# Fitting an antibody to an acidic site on a MazG-like protein

The site on this gammaproteobacterial MazG-like family protein posed a mixed chemical problem. Its largely helical surface set many glutamates alongside a tryptophan, aliphatic side chains and a few positive charges. An antibody Fv had to cover the nonpolar patch while offering partners to charged groups that would otherwise prefer water.

Target sequence: MGLGDAAKFQFVHKSLEFKHPEKLKKHLLTEALVSTMNEMISQDEKWGSDRELSSFVWNAILVEEVGEVSKAILEKEGLREELVQVAAVALQWIENIDRNNR

Starting Fv: VH: QVQLVQSGAEVKKPGSSVKVSCKASGGSITDKFFSWVRQAPGQGLEWMGGILLMLGFINYAQKFQGRVTITADESTSTAYMELSSLRSEDTAVYYCARGNRLHSIRDGMDIWGQGTMVTVSS VL: DIQMTQSPSTLSASVGDRVTITCRASQSIKKYLAWYQQKPGKAPKLLIYKASKLESGVPSRFSGSGSGTEFTLTISSLQPDDFATYYCQQADRYPLTFGGGTKVEIK

Modelled complex:
Amino acid sequence: MGLGDAAKFQFVHKSLEFKHPEKLKKHLLTEALVSTMNEMISQDEKWGSDRELSSFVWNAILVEEVGEVSKAILEKEGLREELVQVAAVALQWIENIDRNNR
Amino acid sequence: QVQLVQSGAEVKKPGSSVKVSCKASGGSITDKFFSWVRQAPGQGLEWMGGILLMLGFINYAQKFQGRVTITADESTSTAYMELSSLRSEDTAVYYCARGNRLHSIRDGMDIWGQGTMVTVSS
Amino acid sequence: DIQMTQSPSTLSASVGDRVTITCRASQSIKKYLAWYQQKPGKAPKLLIYKASKLESGVPSRFSGSGSGTEFTLTISSLQPDDFATYYCQQADRYPLTFGGGTKVEIK
Repeated sequence: MGLGDAAKFQFVHKSLEFKHPEKLKKHLLTEALVSTMNEMISQDEKWGSDRELSSFVWNAILVEEVGEVSKAILEKEGLREELVQVAAVALQWIENIDRNNR
Repeated sequence: QVQLVQSGAEVKKPGSSVKVSCKASGGSITDKFFSWVRQAPGQGLEWMGGILLMLGFINYAQKFQGRVTITADESTSTAYMELSSLRSEDTAVYYCARGNRLHSIRDGMDIWGQGTMVTVSS
Repeated sequence: DIQMTQSPSTLSASVGDRVTITCRASQSIKKYLAWYQQKPGKAPKLLIYKASKLESGVPSRFSGSGSGTEFTLTISSLQPDDFATYYCQQADRYPLTFGGGTKVEIK
């Protein structure tokens, strides 16, 4: 899938808008963002999609992943992968909040 | 130190059910992934399913789907596995085992119960 | 389901030998492989996780390597305590699956 396909998908989606679309180019479909989305899909496959967890449980998950970031720094291996997992958990937690506010 | 202590050996007839318990002492059962693994005499290890109570997550291997029920009771720190419609092929040692992560299965199972022998014979 | 193939099924070796056990996955499991040791009448014991990470309390003569579909467990200098059956297990996706085991017999 090319950059144009991903951008078209986002702009076709109802109710989405960007505050400064002219400044968006730097952040659109970066490797970091794509890695994070792929990890969110992998976590959906592993644990179920659209999970309904309390913020207490989401925070416990997030803190565990942050601990793995610290371990990766000390071991000098796997830092990028652990950061991707932190980002994926944070985004899925936000999505849970958004589902409950609708 | 966390220890997993399982219920005692059982002899069962074909067609009946067995429920094996696994009590965690010195730790919680809610925030870790608990698996059930069996081993028939002289054979290898076979994963049956697992539970992570805090996440509301249960997964069963397809081979056992419909016959196995895995539950956990936080108040007693005990996990359970019930296998129904027993056959002679279900004769095995049944282990409970625990991973060390809340949100990953990737670190393997670092703590195992002693095993429970279940013999299915007429 | 991911099939895990271990070889050899049985291995005879002398104390002090370097022993290598291999494990192949039917699909890539990246590095998410664990190794267990099991002695007769006992539960399995975790030796290595994530292909190469040594579990706490496991002797340094044990090491693991590999990624993707091919993995090895190495015992650098076999000791009498290492008589056991060894299992690999993929931890990448459900169902968790084990190799068939390798029985290490000490001559």

All structures and outcomes here were computed, and none was checked by experiment. Numbering runs sequentially along each chain. Antibody residues are labelled heavy or light, and all others belong to the target. Each round modified the working design, the best one up to that point.

## Round 1: heavy Leu55Phe, heavy Ile105Phe, light Lys53Arg

Introducing these mutations decreased predicted affinity, and they were dropped. Both phenylalanines added packing around Trp47, but heavy His103 lost its packing and side-chain hydrogen bond there. Light Arg53 traded a salt bridge with Glu77 for one with Glu68 and approached the like-charged Lys71. No single mutation could be blamed.

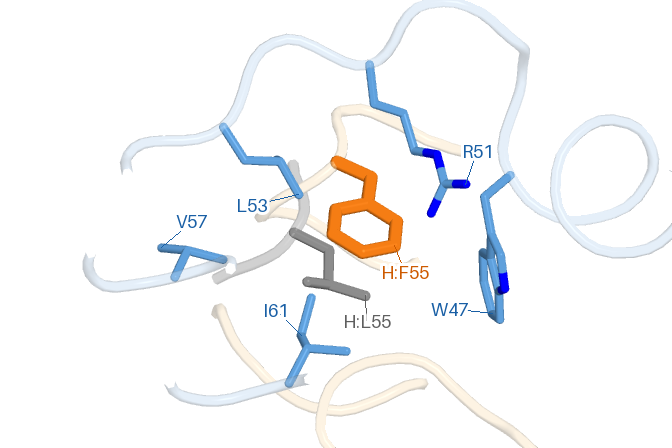
Heavy Leu55Phe near Trp47, Arg51, Leu53 and Ile61, with the old side chain gray, the new one orange and target residues blue. Each close-up shows one of several predicted models, with close polar atoms joined by dashes; the text follows the consensus of the predictions, so the two can differ.

## Round 2: heavy His103Phe

With this change, the modelled hold on the target was looser, so histidine stayed. In CDR-H3, it had hydrogen-bonded to Trp47 and Arg51 and, through a backbone contact, to Glu64. Phenylalanine packed against Leu53, Val57 and Ile61 but made only a backbone bond to Trp47. Nonpolar contact apparently could not replace the polar ring.

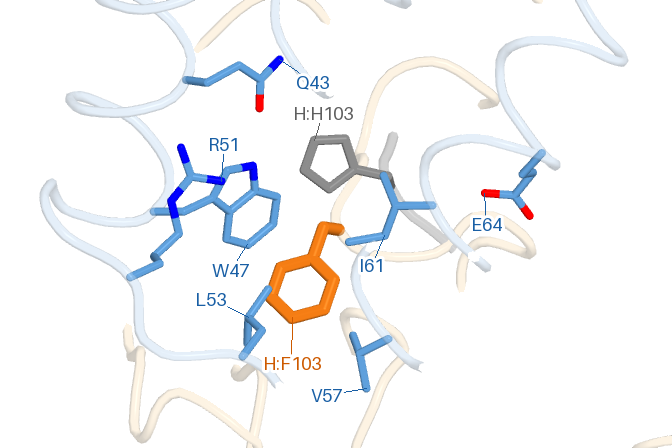
Heavy His103Phe among Trp47, Arg51, Ile61 and Glu64.

## Round 3: light Tyr49Ile

Predicted affinity after this mutation stood about level with the working design, which was retained. The framework tyrosine had only grazed Lys71, and isoleucine made no lasting contact. Light Lys53 lost its bridge to Glu77 at no evident cost.

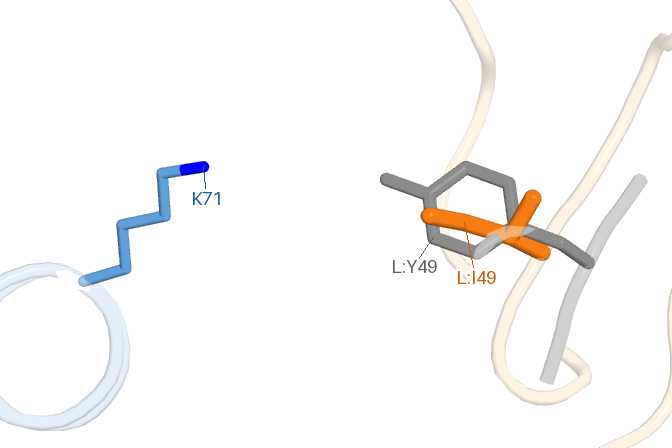
Light Tyr49Ile beside Lys71.

## Round 4: heavy Ile105Thr

With this mutation, the working design was outperformed in the prediction, and threonine was carried forward. Isoleucine in CDR-H3 had merely brushed Trp47. Threonine packed against Lys46 and hydrogen-bonded to it, while light Asp92 gained a backbone bond to the same lysine. A small side chain with a hydroxyl probably suited this charged neighbour better.

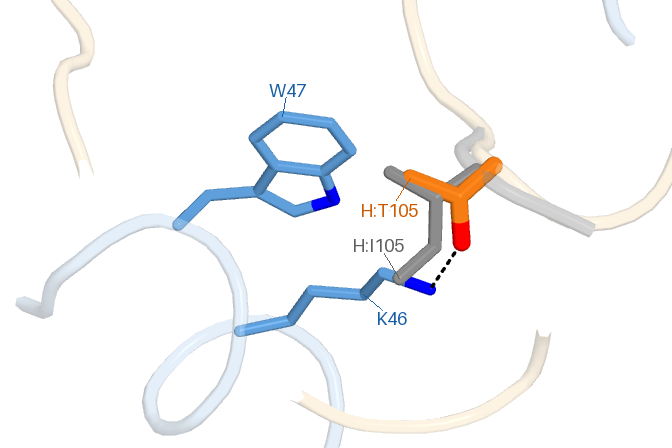
Heavy Ile105Thr near Lys46 and Trp47.

## Round 5: heavy Arg101Pro

For this mutation, computed binding was lower, and arginine stayed. Its positive guanidinium had reached from CDR-H3 to form salt bridges with Glu64, Glu65 and Glu68. Proline only packed against Glu64, probably leaving the acidic cluster poorly compensated. Heavy Thr105 also let go of Lys46.

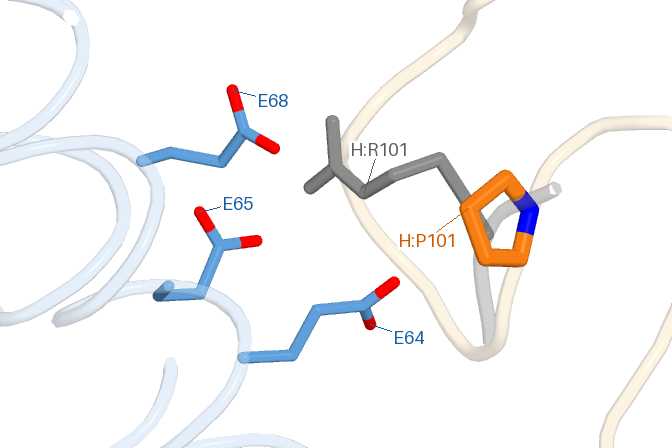
Heavy Arg101Pro facing Glu64, Glu65 and Glu68.

## Round 6: heavy Thr30Val, light Ser52Asn, light Tyr94Phe

Introducing these mutations increased predicted affinity, and all were kept. In CDR-L3, light Tyr94 had rested on Lys46, whereas phenylalanine, lacking the hydroxyl, also packed against Trp47. Light Asn52 newly brushed Glu77, and heavy position 30 stayed out of contact. The aromatic packing may have helped, but its contribution was not isolated.

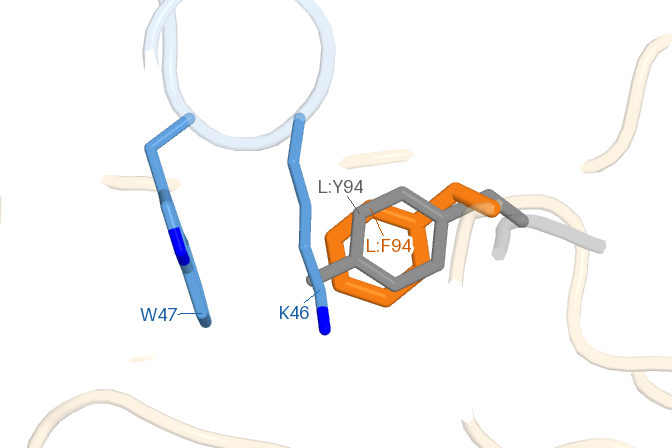
Light Tyr94Phe beside Lys46 and Trp47.

## Round 7: heavy Arg101Thr

This change loosened the modelled hold and was rejected. Threonine packed against Glu64 but, being short and neutral, replaced none of arginine's salt bridges. Lost charge pairing offered an explanation that fitted proline too.

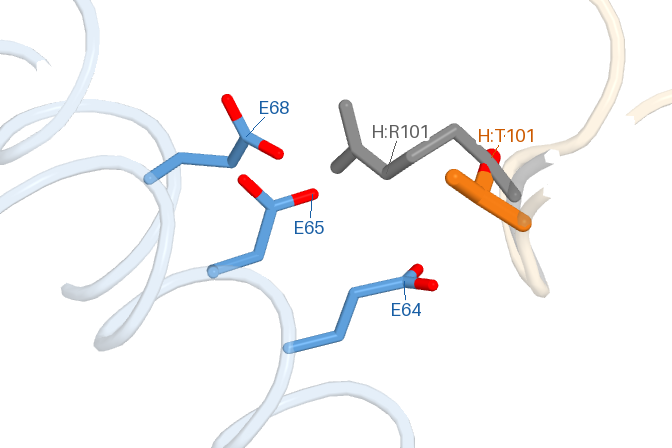
Heavy Arg101Thr facing Glu64, Glu65 and Glu68.

## Round 8: heavy Arg101Tyr

Predicted affinity after this mutation fell below that of the working design, so arginine remained. Tyrosine also kept only the packing on Glu64, and a new bridge from light Lys30 to Glu39 did not compensate. Bulk was apparently no substitute for positive charge.

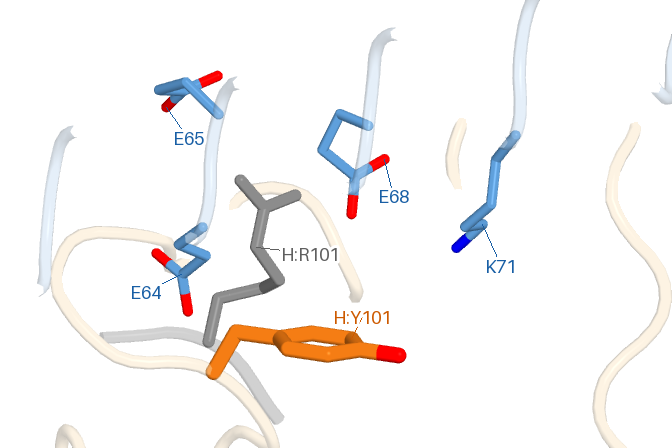
Heavy Arg101Tyr near Glu64, Glu65, Glu68 and Lys71.

## Round 9: heavy Leu52His, heavy Asn100Pro, heavy Asp107Asn

This variant was predicted to outperform the working design and replaced it. Heavy His52 gave up leucine's packing on Trp47, heavy Pro100 grazed Glu64 as asparagine had, and heavy position 107 remained out of contact. Heavy Arg106 gained a hydrogen bond to Gln85. These contacts hardly explained the gain, though stiffening CDR-H3 or removing a negative charge might have contributed.

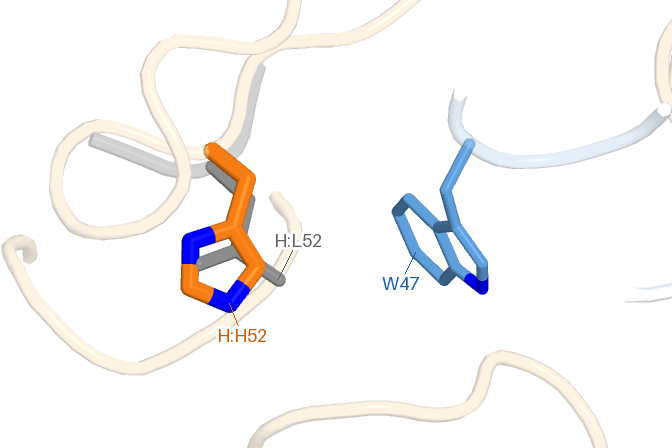
Heavy Leu52His near Trp47.

## Round 10: light Tyr32Lys, light Lys50Tyr, light Lys53Arg

For this set, computed binding was lower, and it was discarded. In CDR-L2, light Lys50 had bridged to Glu68 and Glu82, whereas tyrosine only skimmed Glu81. Light Arg53 again swapped Glu77 for Glu68 and neared Lys71, while light Lys32 found no partner. Heavy Arg101 lost its Glu64 bridge, so disrupted charge pairing was a plausible cause.

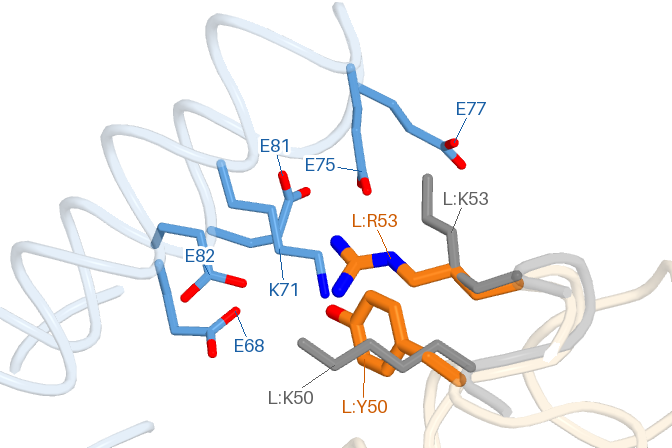
Light Lys53Arg and Lys50Tyr near Glu68, Lys71, Glu75, Glu77 and Glu82.

## Round 11: heavy Met54Ile, heavy Leu55Tyr, light Lys31Glu

Introducing these mutations sharply decreased predicted affinity, and none was kept. In CDR-H2, heavy Ile54 preserved packing on Val57, and heavy Tyr55 extended from Trp47 to Leu53 and Ile61. However, heavy His103 lost its Trp47 packing and backbone bond to Glu64, suggesting crowding. Light Glu31 also put a negative charge near Glu81.

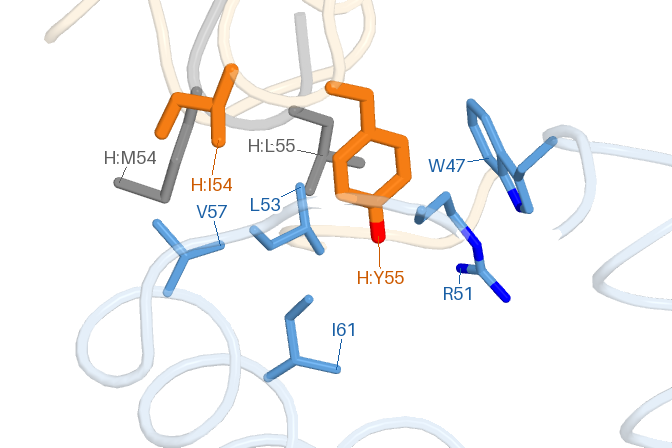
Heavy Leu55Tyr and Met54Ile near Trp47, Leu53, Val57 and Ile61.

## Round 12: heavy Leu55Phe, heavy Ser104Lys, light Asp92Asn

These changes made the modelled hold much looser and were dropped. Heavy Phe55 added packing on Val57 and Ile61, while light Asn92 lost the backbone bond to Lys46. Unlike serine, heavy Lys104 bridged to Glu65 and Glu82, but heavy Arg101 lost its bridges to Glu64 and Glu65. The new cation may have competed with the established one.

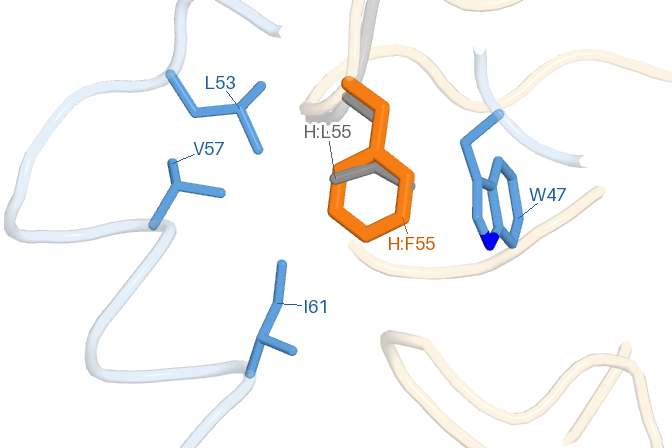
Heavy Leu55Phe near Trp47, Val57 and Ile61.

## Round 13: heavy Leu102Arg, light Lys30His, light Tyr32Leu

Predicted affinity after these mutations stood far below that of the working design, which was retained. Heavy Leu102 had packed against Ala60 and Ile61. Arginine gained a Glu64 salt bridge but left Ile61, perhaps a poor trade at a nonpolar patch. Both light mutations removed glancing contacts, and heavy His103 and light Asp92 lost backbone bonds.

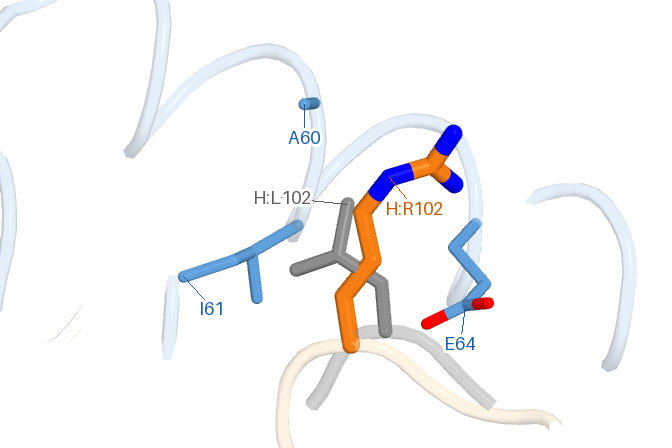
Heavy Leu102Arg beside Ala60, Ile61 and Glu64.

## Round 14: light Asp92Ser

With this mutation, the working design was roughly matched in the prediction, so aspartate stayed. Serine preserved the backbone hydrogen bond to Lys46, suggesting that the negative charge was dispensable.

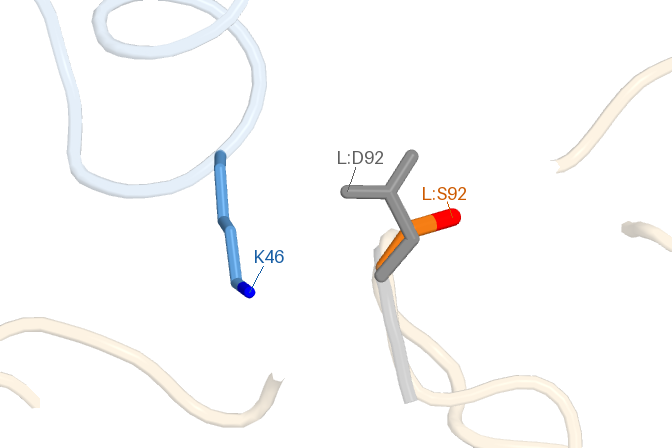
Light Asp92Ser beside Lys46.

## Round 15: heavy Leu55Phe, heavy Leu102Phe, heavy Ser104Glu

For this combination, computed binding was lower, and it was rejected. Both phenylalanines reached Val57, while heavy Met54 lost its packing there and heavy His103 lost its bond to Arg51. Heavy Glu104 sat near the like-charged Glu65. Crowding and repulsion could both have contributed.

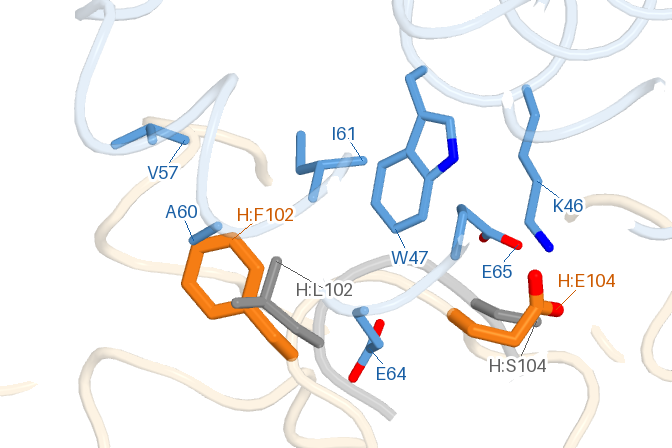
Heavy Leu102Phe and Ser104Glu near Val57, Ala60, Ile61, Glu64 and Glu65.

## The resulting design

The best design came from round 9 and carried heavy Thr30Val, Leu52His, Asn100Pro, Ile105Thr and Asp107Asn, with light Ser52Asn and Tyr94Phe. It was predicted to bind far better than the starting Fv, with moderate confidence in the modelled interface.

Final Fv: VH: QVQLVQSGAEVKKPGSSVKVSCKASGGSIVDKFFSWVRQAPGQGLEWMGGIHLMLGFINYAQKFQGRVTITADESTSTAYMELSSLRSEDTAVYYCARGPRLHSTRNGMDIWGQGTMVTVSS VL: DIQMTQSPSTLSASVGDRVTITCRASQSIKKYLAWYQQKPGKAPKLLIYKANKLESGVPSRFSGSGSGTEFTLTISSLQPDDFATYYCQQADRFPLTFGGGTKVEIK

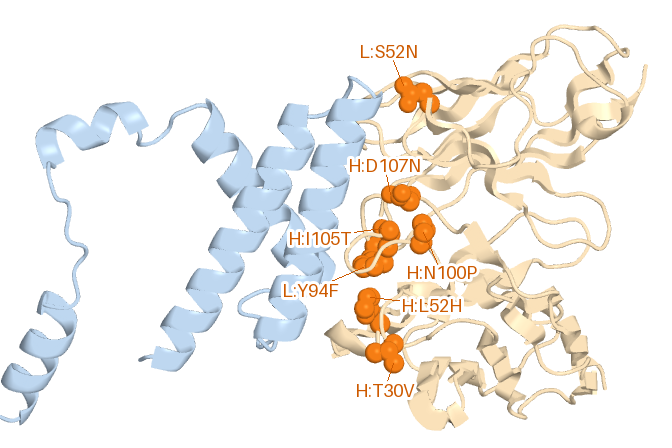
The final complex, with the target pale blue, the antibody pale orange and side chains that differ from the start as orange spheres.

## What this target wants

Single mutations gave the clearest guidance. The predictions favored arginine at heavy 101 against Glu64, Glu65 and Glu68, histidine at heavy 103 by Trp47 and Arg51, and a small hydrogen-bonding threonine at heavy 105 against Lys46.

Less directly, they favored lysines at light 50 and 53 for the other glutamates, aliphatic leucines at heavy 55 and 102 on the nonpolar patch, and phenylalanine at light 94 against Lys46 and Trp47.

They argued against neutralizing heavy 101 or making heavy 103 nonpolar. Aromatics at heavy 55, charges at heavy 102 or 104, and arginine at light 53 also looked unfavorable, though each was tried only alongside other mutations. Added contacts tended not to pay when established hydrogen bonds and salt bridges were lost.